Interviewer: How does a helical binder cover a site where nonpolar side chains lie among threonines and charged residues, across several strands and a loop? The target is a pyridoxamine 5'-phosphate oxidase family protein from Lentzea.

Its sequence is: MPLTREECLGLLRSVRVGRIIFTQHALPAVRPVPYRVDDGALIVRLPDDVPVYAAHDTVVAFEADDVSQDVACSWTVTVVGHAVEHPDPDQPGRWLLIPVEMVSGRRILEPCTYSE

The starting minibinder, 67 residues long, is: SEDEEIDRAFDEVLEEAKKDPRLRRYIELAAIIVRIGFEKDPDDPERRKDFEIHQRFYARFQREVAQ

In silico complex, binder last:
């Protein structure tokens, strides 16, 4: 079964690193990035070498997953949104705000059972 | 030419995508974000050129890899 928006957001809060997907010279580019979830948006730290145009007023995708030894609880979540530069003074670096405009997620095997 | 250089870059990414299911998924995501970006500002000549080049790449991907 597909995951709900709230389930996706909950899963996104459970890990701290994901991948930003954008285009560079018309080809896909993917970079691992640290992030957090804040009120229906992702706050993502851009690596210093990601071009400015990818960071400002640009549609991007983001993906996070947790592929554990327990495959029954493994999941993936994908976000698409219009990224803007986030002036977050709490931590150094360049940060993007990605509103969670489109989100989808799935578990690898369903259902994830209560029994151990 | 520019078209030949672009096609060589496509060749490299497409060969890697044959071996890597995660890259195939990222190519699908890139297609979505390029289309959304173009539809938001279709009058921007840089976004239009980027969209057209990406559509050529994606057509090859569908034919050569996603089949």
């Amino acid at each position: 079964m597909p995951l709900t928006r709230e389930e996706c957001l909950g899963l996104l809060r459970s890990v701290r690193v994901g991948r930003i997907i954008f285009t560079q010279h018309a080809l896909p580019a993917v970079r691992p990035v640290p992030y957090r979830v804040d009120d229906g948006a992702l706050i993502v730290r851009l690596p210093d070498d990601v071009p400015v145009y990818a960071a400002h007023d640009t549609v991007v995708a983001f993906e996070a997953d947790d592929v554990s030894q327990d495959v029954a609880c493994s999941w993936t979540v994908t976000v698409v949104g219009h990224a803007v530069e986030h002036p977050d003074p709490d931590q150094p670096g360049r940060w993007l705000l990605i509103p969670v405009e489109m989100v989808s997620g799935r578990r690898i095997l369903e259902p994830c059972t209560y029994s151990e | 030419s520019e078209d030949e250089e672009i096609d060589r870059a496509f060749d490299e990414v497409l060969e890697e995508a044959k071996k890597d299911p995660r890259l195939r998924r990222y190519i699908e995501l890139a297609a979505i974000i390029v289309r959304i970006g173009f539809e938001k500002d279709p009058d921007d000549p840089e976004r239009r050129k980027d969209f057209e080049i990406h559509q050529r790449f994606y057509a090859r991907f569908q034919r050569e890899v996603a089949q």

Designer: It has to bury the nonpolar surface while leaving polar groups a partner or access to water. The structures and binding outcomes I describe are all computed predictions, with no measurements behind them.

Interviewer: The first variant combines binder mutations F10L, V13L, K40E and D50N. On the target, F10 rests against L27, V13 grazes it, K40 meets H82 and D50 just reaches A26. Does it outperform the starting design?

Designer: Yes, it is predicted to, and all four mutations carry forward. L10 keeps target L27, L13 reaches P28, and E40 hydrogen-bonds to H82. Binder N50 and H54 both hydrogen-bond to the backbone of target A26. Better packing and polar pairing may both help, but no single mutation can take the credit.

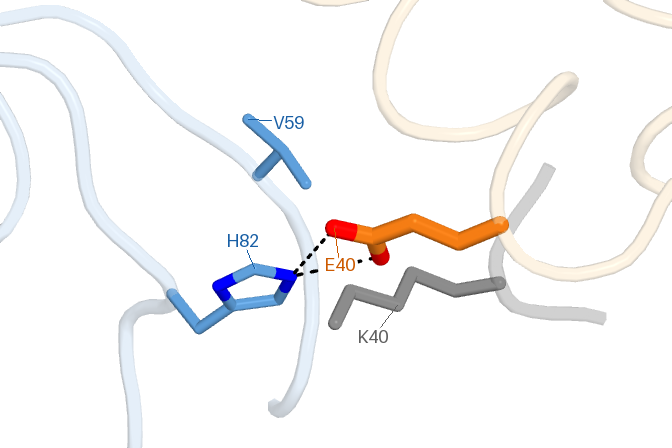
K40E beside target V59 and H82, with the old side chain gray, the new one orange and target residues blue. The close-ups each come from a single predicted structure, whose polar contacts are dashed; the text goes by what most predictions agree on, which may be fewer bonds.

Interviewer: V34, in the binder's second helix, only brushes target T23. Is the V34L variant a weaker or stronger partner?

Designer: Stronger, the prediction suggests, so it becomes the best design so far. L34 and its neighbor I33 now pack against T23, although binder Y26 loses a hydrogen bond to target E63. Leucine's longer reach probably fills space that valine leaves open.

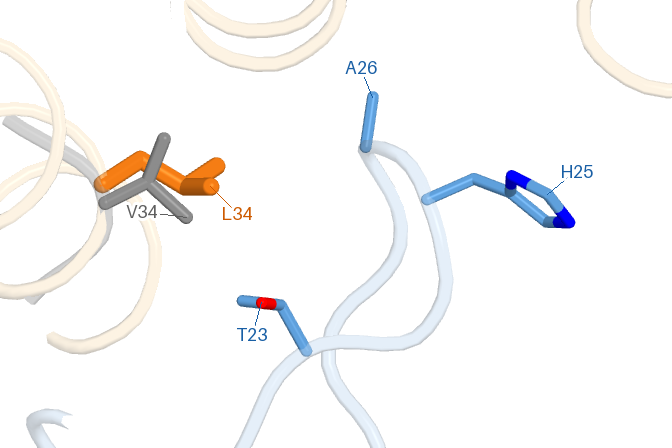
V34L with target T23, H25 and A26.

Interviewer: L13, in the first helix, sits against target P28. Gain, loss or no change from L13F?

Designer: A predicted loss, so leucine stays. F13 touches target L27 as well as P28, while binder N50 loses contact with target H25. The rigid ring may fit this loop less comfortably despite touching more of it.

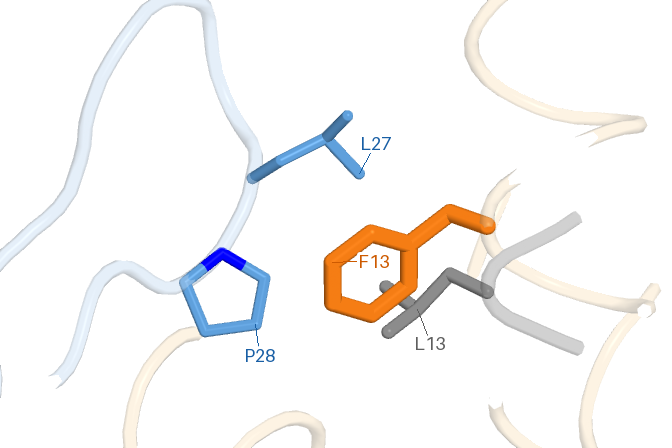
L13F with target L27 and P28.

Interviewer: I32, in the second helix, has no consistent contact with the target. Say whether I32E raises binding.

Designer: It doesn't; predicted binding falls sharply. E32 makes no lasting contact either, and binder N50 again leaves target H25, which hardly explains so large a drop. Perhaps isoleucine supports the binder's own fold.

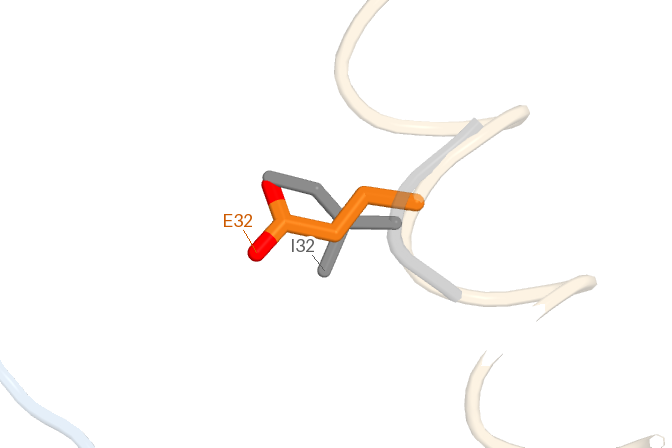
I32E, with no target residue near enough to be drawn.

Interviewer: Y26, on the same helix, hydrogen-bonds to target R19 and lies against I21 and V30. Does Y26E outperform the best design so far?

Designer: No, they are predicted to perform alike, and tyrosine stays. E26 retains only V30, and binder R22 loses its salt bridge to target D65. General attraction to the nearby R19 might compensate, but the contacts don't explain the tolerance.

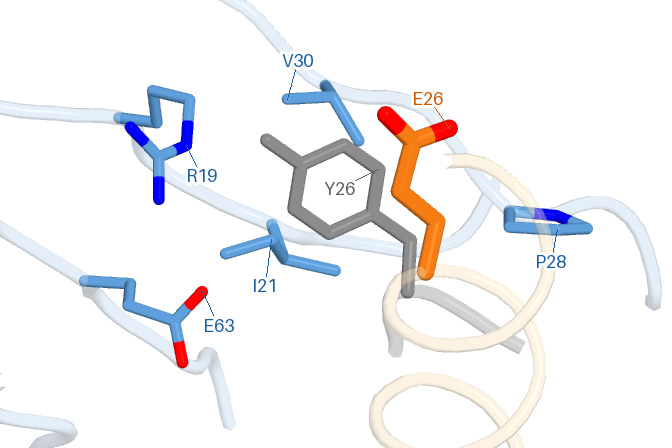
Y26E with target R19, I21, P28, V30 and E63.

Interviewer: Take R25S, A30F, I33W and E40Y together, all in the second helix. R25 pairs with target E63 and T78, A30 touches P28, I33 covers F22, T23, V59 and V60, and E40 bonds to H82. Weaker or stronger?

Designer: Much weaker, by prediction. The variant has no reliable placement on the target, so I can't describe new contacts. Large rings at 30 and 33 may overcrowd the interface, though these mutations can't be judged separately.

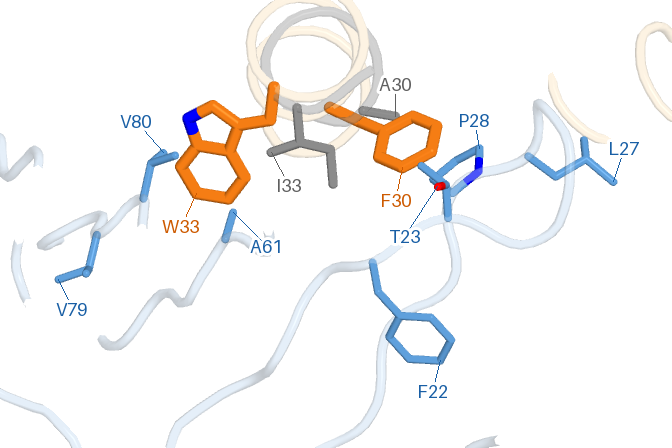
I33W and A30F laid onto the earlier design's pose, near target F22, T23, L27, P28 and A61.

Interviewer: Binder R22 and R25 form salt bridges with target D65 and E63. In the third helix, I53 touches target A26 and H54 bonds to its backbone. Gain, loss or no change from R22W, R25Y, I53F and H54F?

Designer: A loss in modelled binding. W22 lies against target E63 and D65, Y25 bonds to T78, F53 touches A26 and L27, and F54 meets P28. Both salt bridges and the backbone bond disappear, and the added aromatic packing may not repay that combined cost.

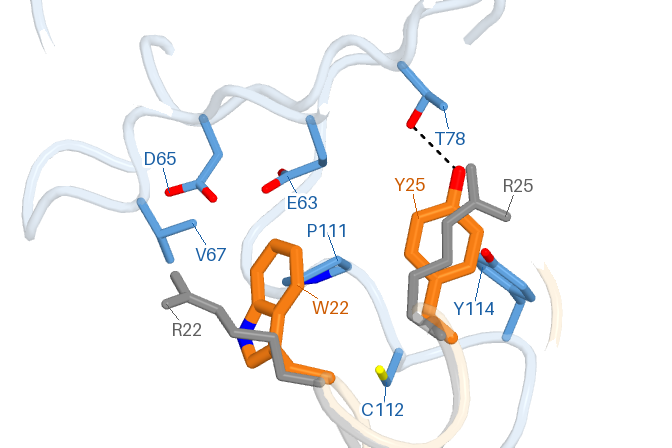
R22W and R25Y with target residues including E63, D65, V67 and T78.

Interviewer: I36, in the second helix, leans on target V59. Say whether I36E raises binding.

Designer: It doesn't; it greatly lowers predicted binding. E36 still touches V59, but now brings a charge to a nonpolar side chain. The likely cost is stripping water from a carboxylate without giving it a partner.

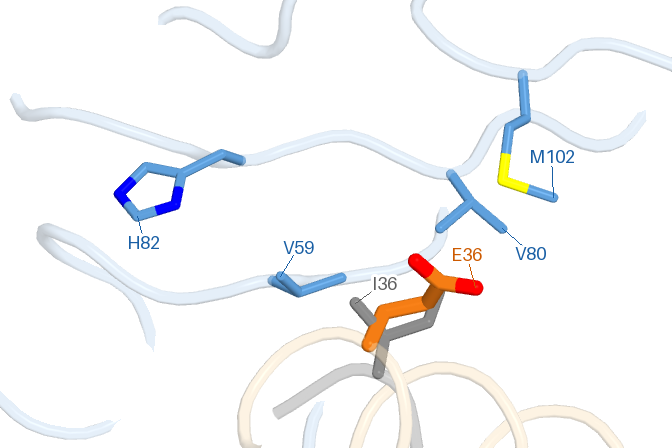
I36E with target V59, V80, H82 and M102.

Interviewer: Binder R25 forms a salt bridge with target E63 and a hydrogen bond with T78, but sits near the similarly charged R106. Does R25Y alone outperform the best design so far?

Designer: No, they are expected to bind alike, so arginine remains. Y25 keeps the T78 bond, and binder Y26 switches its hydrogen bond from target R19 to E63. Relief from repulsion may offset the lost salt bridge.

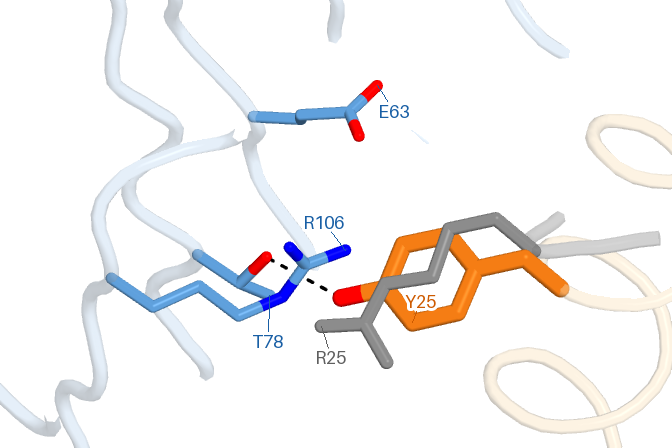
R25Y with target E63, T78 and R106.

Interviewer: A30, midway along the second helix, rests on target P28. Is the A30M variant a weaker or stronger partner?

Designer: Far weaker, it appears from the prediction. M30 reaches target T23, L27 and P28, but binder H54 loses its bond to the A26 backbone. The longer side chain may keep the loop from seating closely.

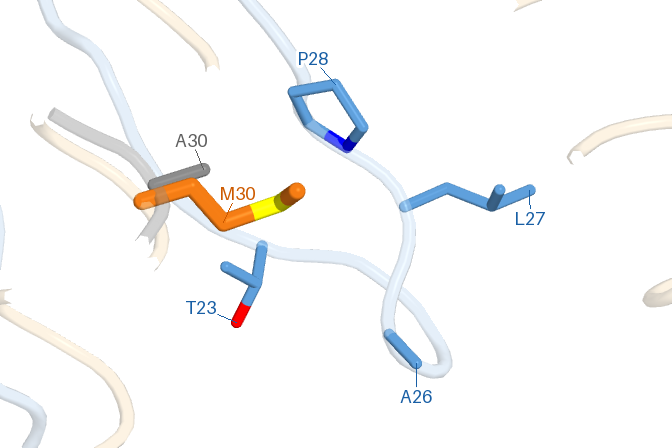
A30M with target T23, A26, L27 and P28.

Interviewer: One helical turn along, I33 covers target F22, T23, V59 and V60. Gain, loss or no change from I33T?

Designer: A large computed loss. T33 touches target V59, V60 and A61 but gives up F22 and T23. Threonine is probably too small and polar to span these strands as isoleucine does.

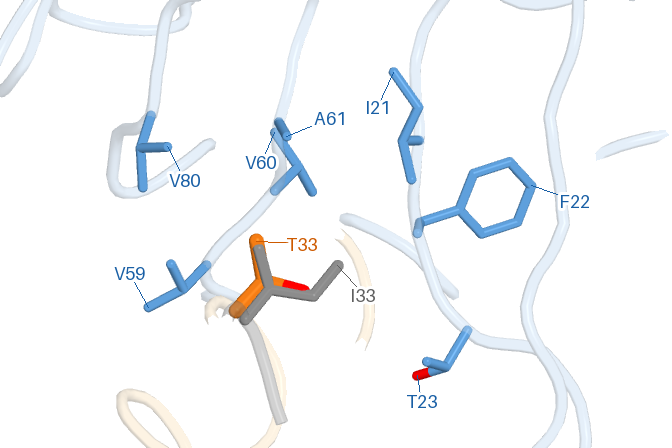
I33T with target residues including F22, T23, V59, V60 and A61.

Interviewer: Return to binder Y26, bonded to target R19 and packed against I21 and V30. Say whether Y26M raises binding.

Designer: It doesn't; modelled binding drops steeply. M26 touches target R19, I21, V30 and E63 without a hydrogen bond. Since glutamate is tolerated here, the ring itself seems dispensable. The trouble may be covering charged residues with a side chain that offers them no polar partner.

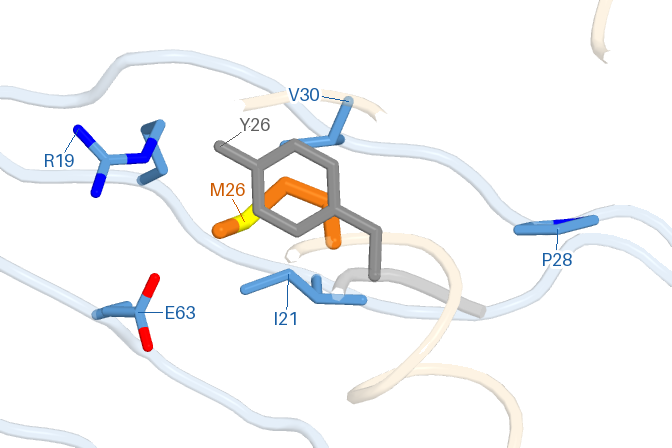
Y26M with target R19, I21, P28, V30 and E63.

Interviewer: G37, in the second helix, scarcely reaches target V59. Does G37K outperform the best design so far?

Designer: Yes, it outperforms in the prediction, and K37 carries forward. It hydrogen-bonds to target T58 and lies along V59, while binder I33 trades target F22 for I21. Lysine plausibly suits this spot by offering a hydrocarbon stem to valine and a polar tip to threonine. Replacing glycine may also steady the helix.

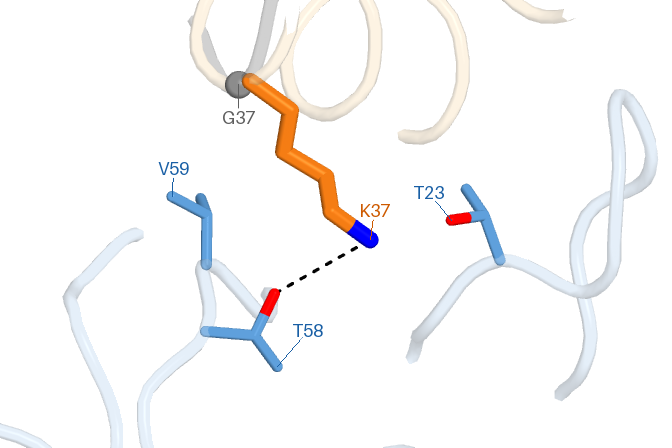
G37K with target T23, T58 and V59.

Interviewer: With K37 in place, binder A30 still touches target P28. Is the A30L variant weaker or stronger?

Designer: Weaker, as modelled. L30 adds target T23 and L27, but binder L29 and I33 both lose target I21, and L34 loses A26. As with methionine, extra bulk seems to disturb the surrounding contacts.

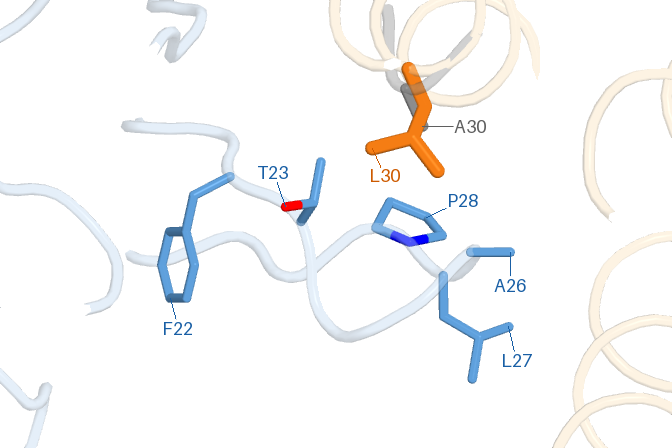
A30L with target F22, T23, A26, L27 and P28.

Interviewer: Binder L34 nestles against target T23 and A26. Gain, loss or no change from L34I?

Designer: A predicted loss. I34 touches the same residues, but binder H54 no longer bonds to the A26 backbone. Isoleucine and valine both branch close to the main chain and both fare worse than leucine, so shape probably matters here.

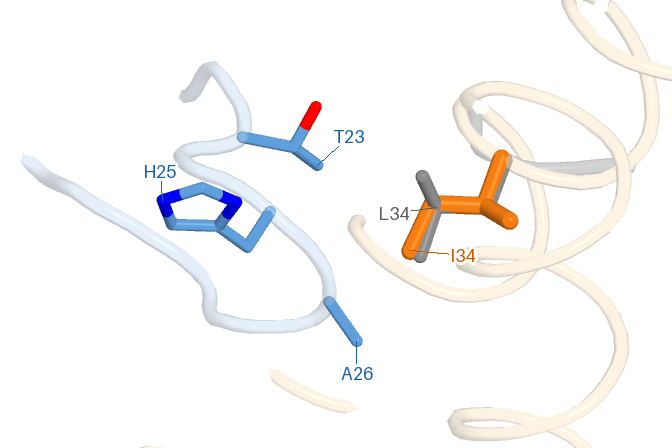
L34I with target T23, H25 and A26.

Interviewer: R22, early in the second helix, pairs with target D65 but lies close to the positive R19. Say whether R22E raises binding.

Designer: It doesn't; predicted binding is flat, and arginine stays. E22 has no persistent target contact, and binder Y26 loses its bond to target E63. Removing an attraction and a repulsion together may roughly cancel out.

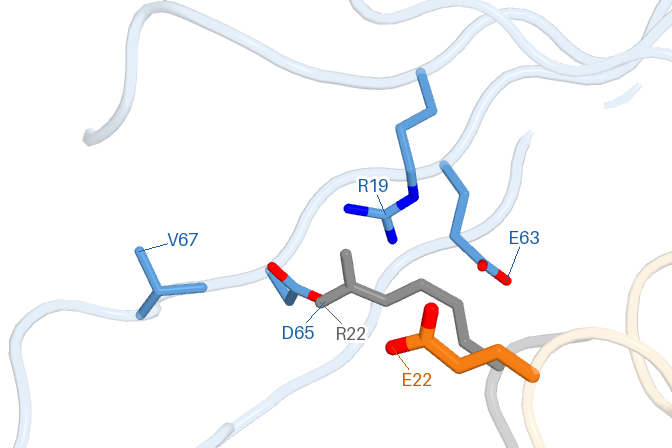
R22E with target R19, E63, D65 and V67.

Interviewer: Now combine I6F, R22E, Y26E and A30P. I6, in the first helix, touches target H25, R22 pairs with D65, Y26 bonds to R19 and E63, and A30 meets P28. Does this outperform the best design so far?

Designer: No, it is predicted to underperform badly, with no dependable bound arrangement. Proline is a suspect because it disrupts helices, but it isn't isolated here. The two glutamates, each tolerated alone, might also behave differently together.

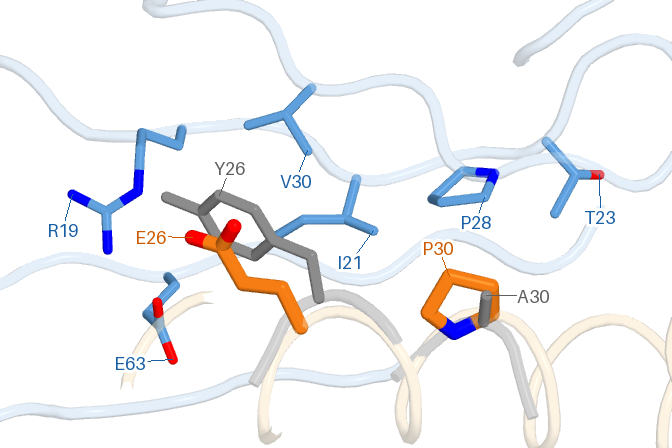
Y26E and A30P with target R19, I21, T23, P28, V30 and E63.

Interviewer: Consider A30M in the design carrying K37, again replacing the alanine against target P28. A weaker or stronger partner?

Designer: Weaker, the prediction indicates. M30 spreads across target T23, A26, L27 and P28, while binder L29 and I33 lose target I21 and L34 loses A26. Leucine at 30 brings the same losses, which supports the idea that there is little room here.

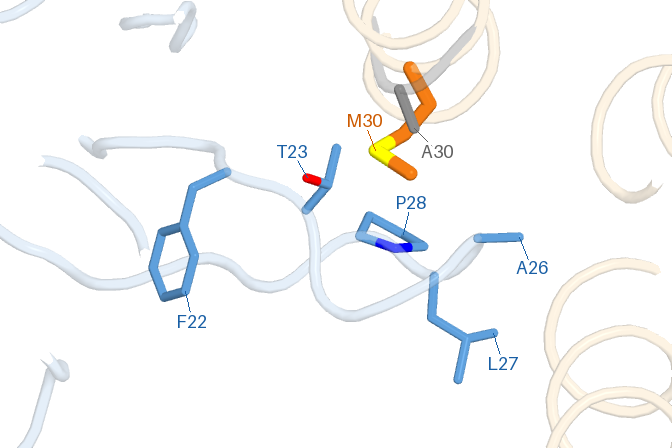
A30M with target F22, T23, A26, L27 and P28.

Interviewer: Which design is best overall?

Designer: The one carrying F10L, V13L, V34L, G37K, K40E and D50N. It is predicted to bind far better than the start, with a confidently modelled interface.

Its sequence is: SEDEEIDRALDELLEEAKKDPRLRRYIELAAIILRIKFEEDPDDPERRKNFEIHQRFYARFQREVAQ

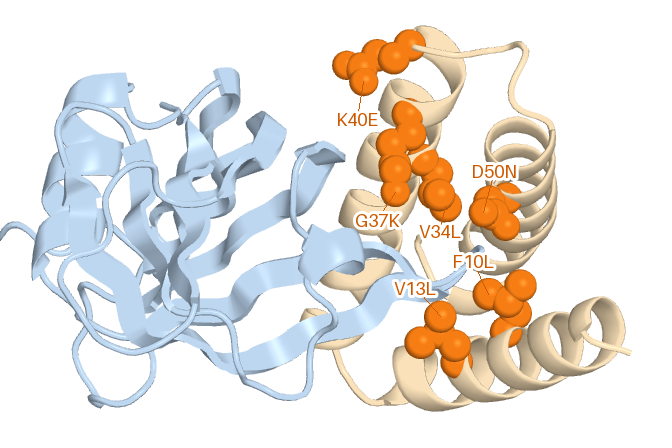
The whole final complex, with the target pale blue, the binder pale orange and side chains that differ from the start as orange spheres.

Interviewer: What does this target want from a binder?

Designer: The predictions favor a closely fitted nonpolar face on the second helix. Binder L29, I33 and I36 cover the target strands around I21, V59 and A61, a small alanine at 30 sits against P28, and leucine at 34 meets T23 and A26. Polar partners border that face: Y26 for target R19 and E63, K37 for T58, and E40 for H82.

The other helices hold the target loop from H25 to P28, through nonpolar I6, L10, L13 and I53 and polar N50 and H54. Support for L10, L13, E40 and N50 comes mainly as a group. Binder positions 22 and 25 appear more forgiving, since each can lose its salt bridge without a predicted penalty.

The predictions argue against bulk at 30, phenylalanine at 13, valine or isoleucine at 34, threonine at 33, methionine at 26 and glutamate at 32 or 36. They favor side chains that fit while preserving their neighbors' contacts, even over ones that touch more of the target.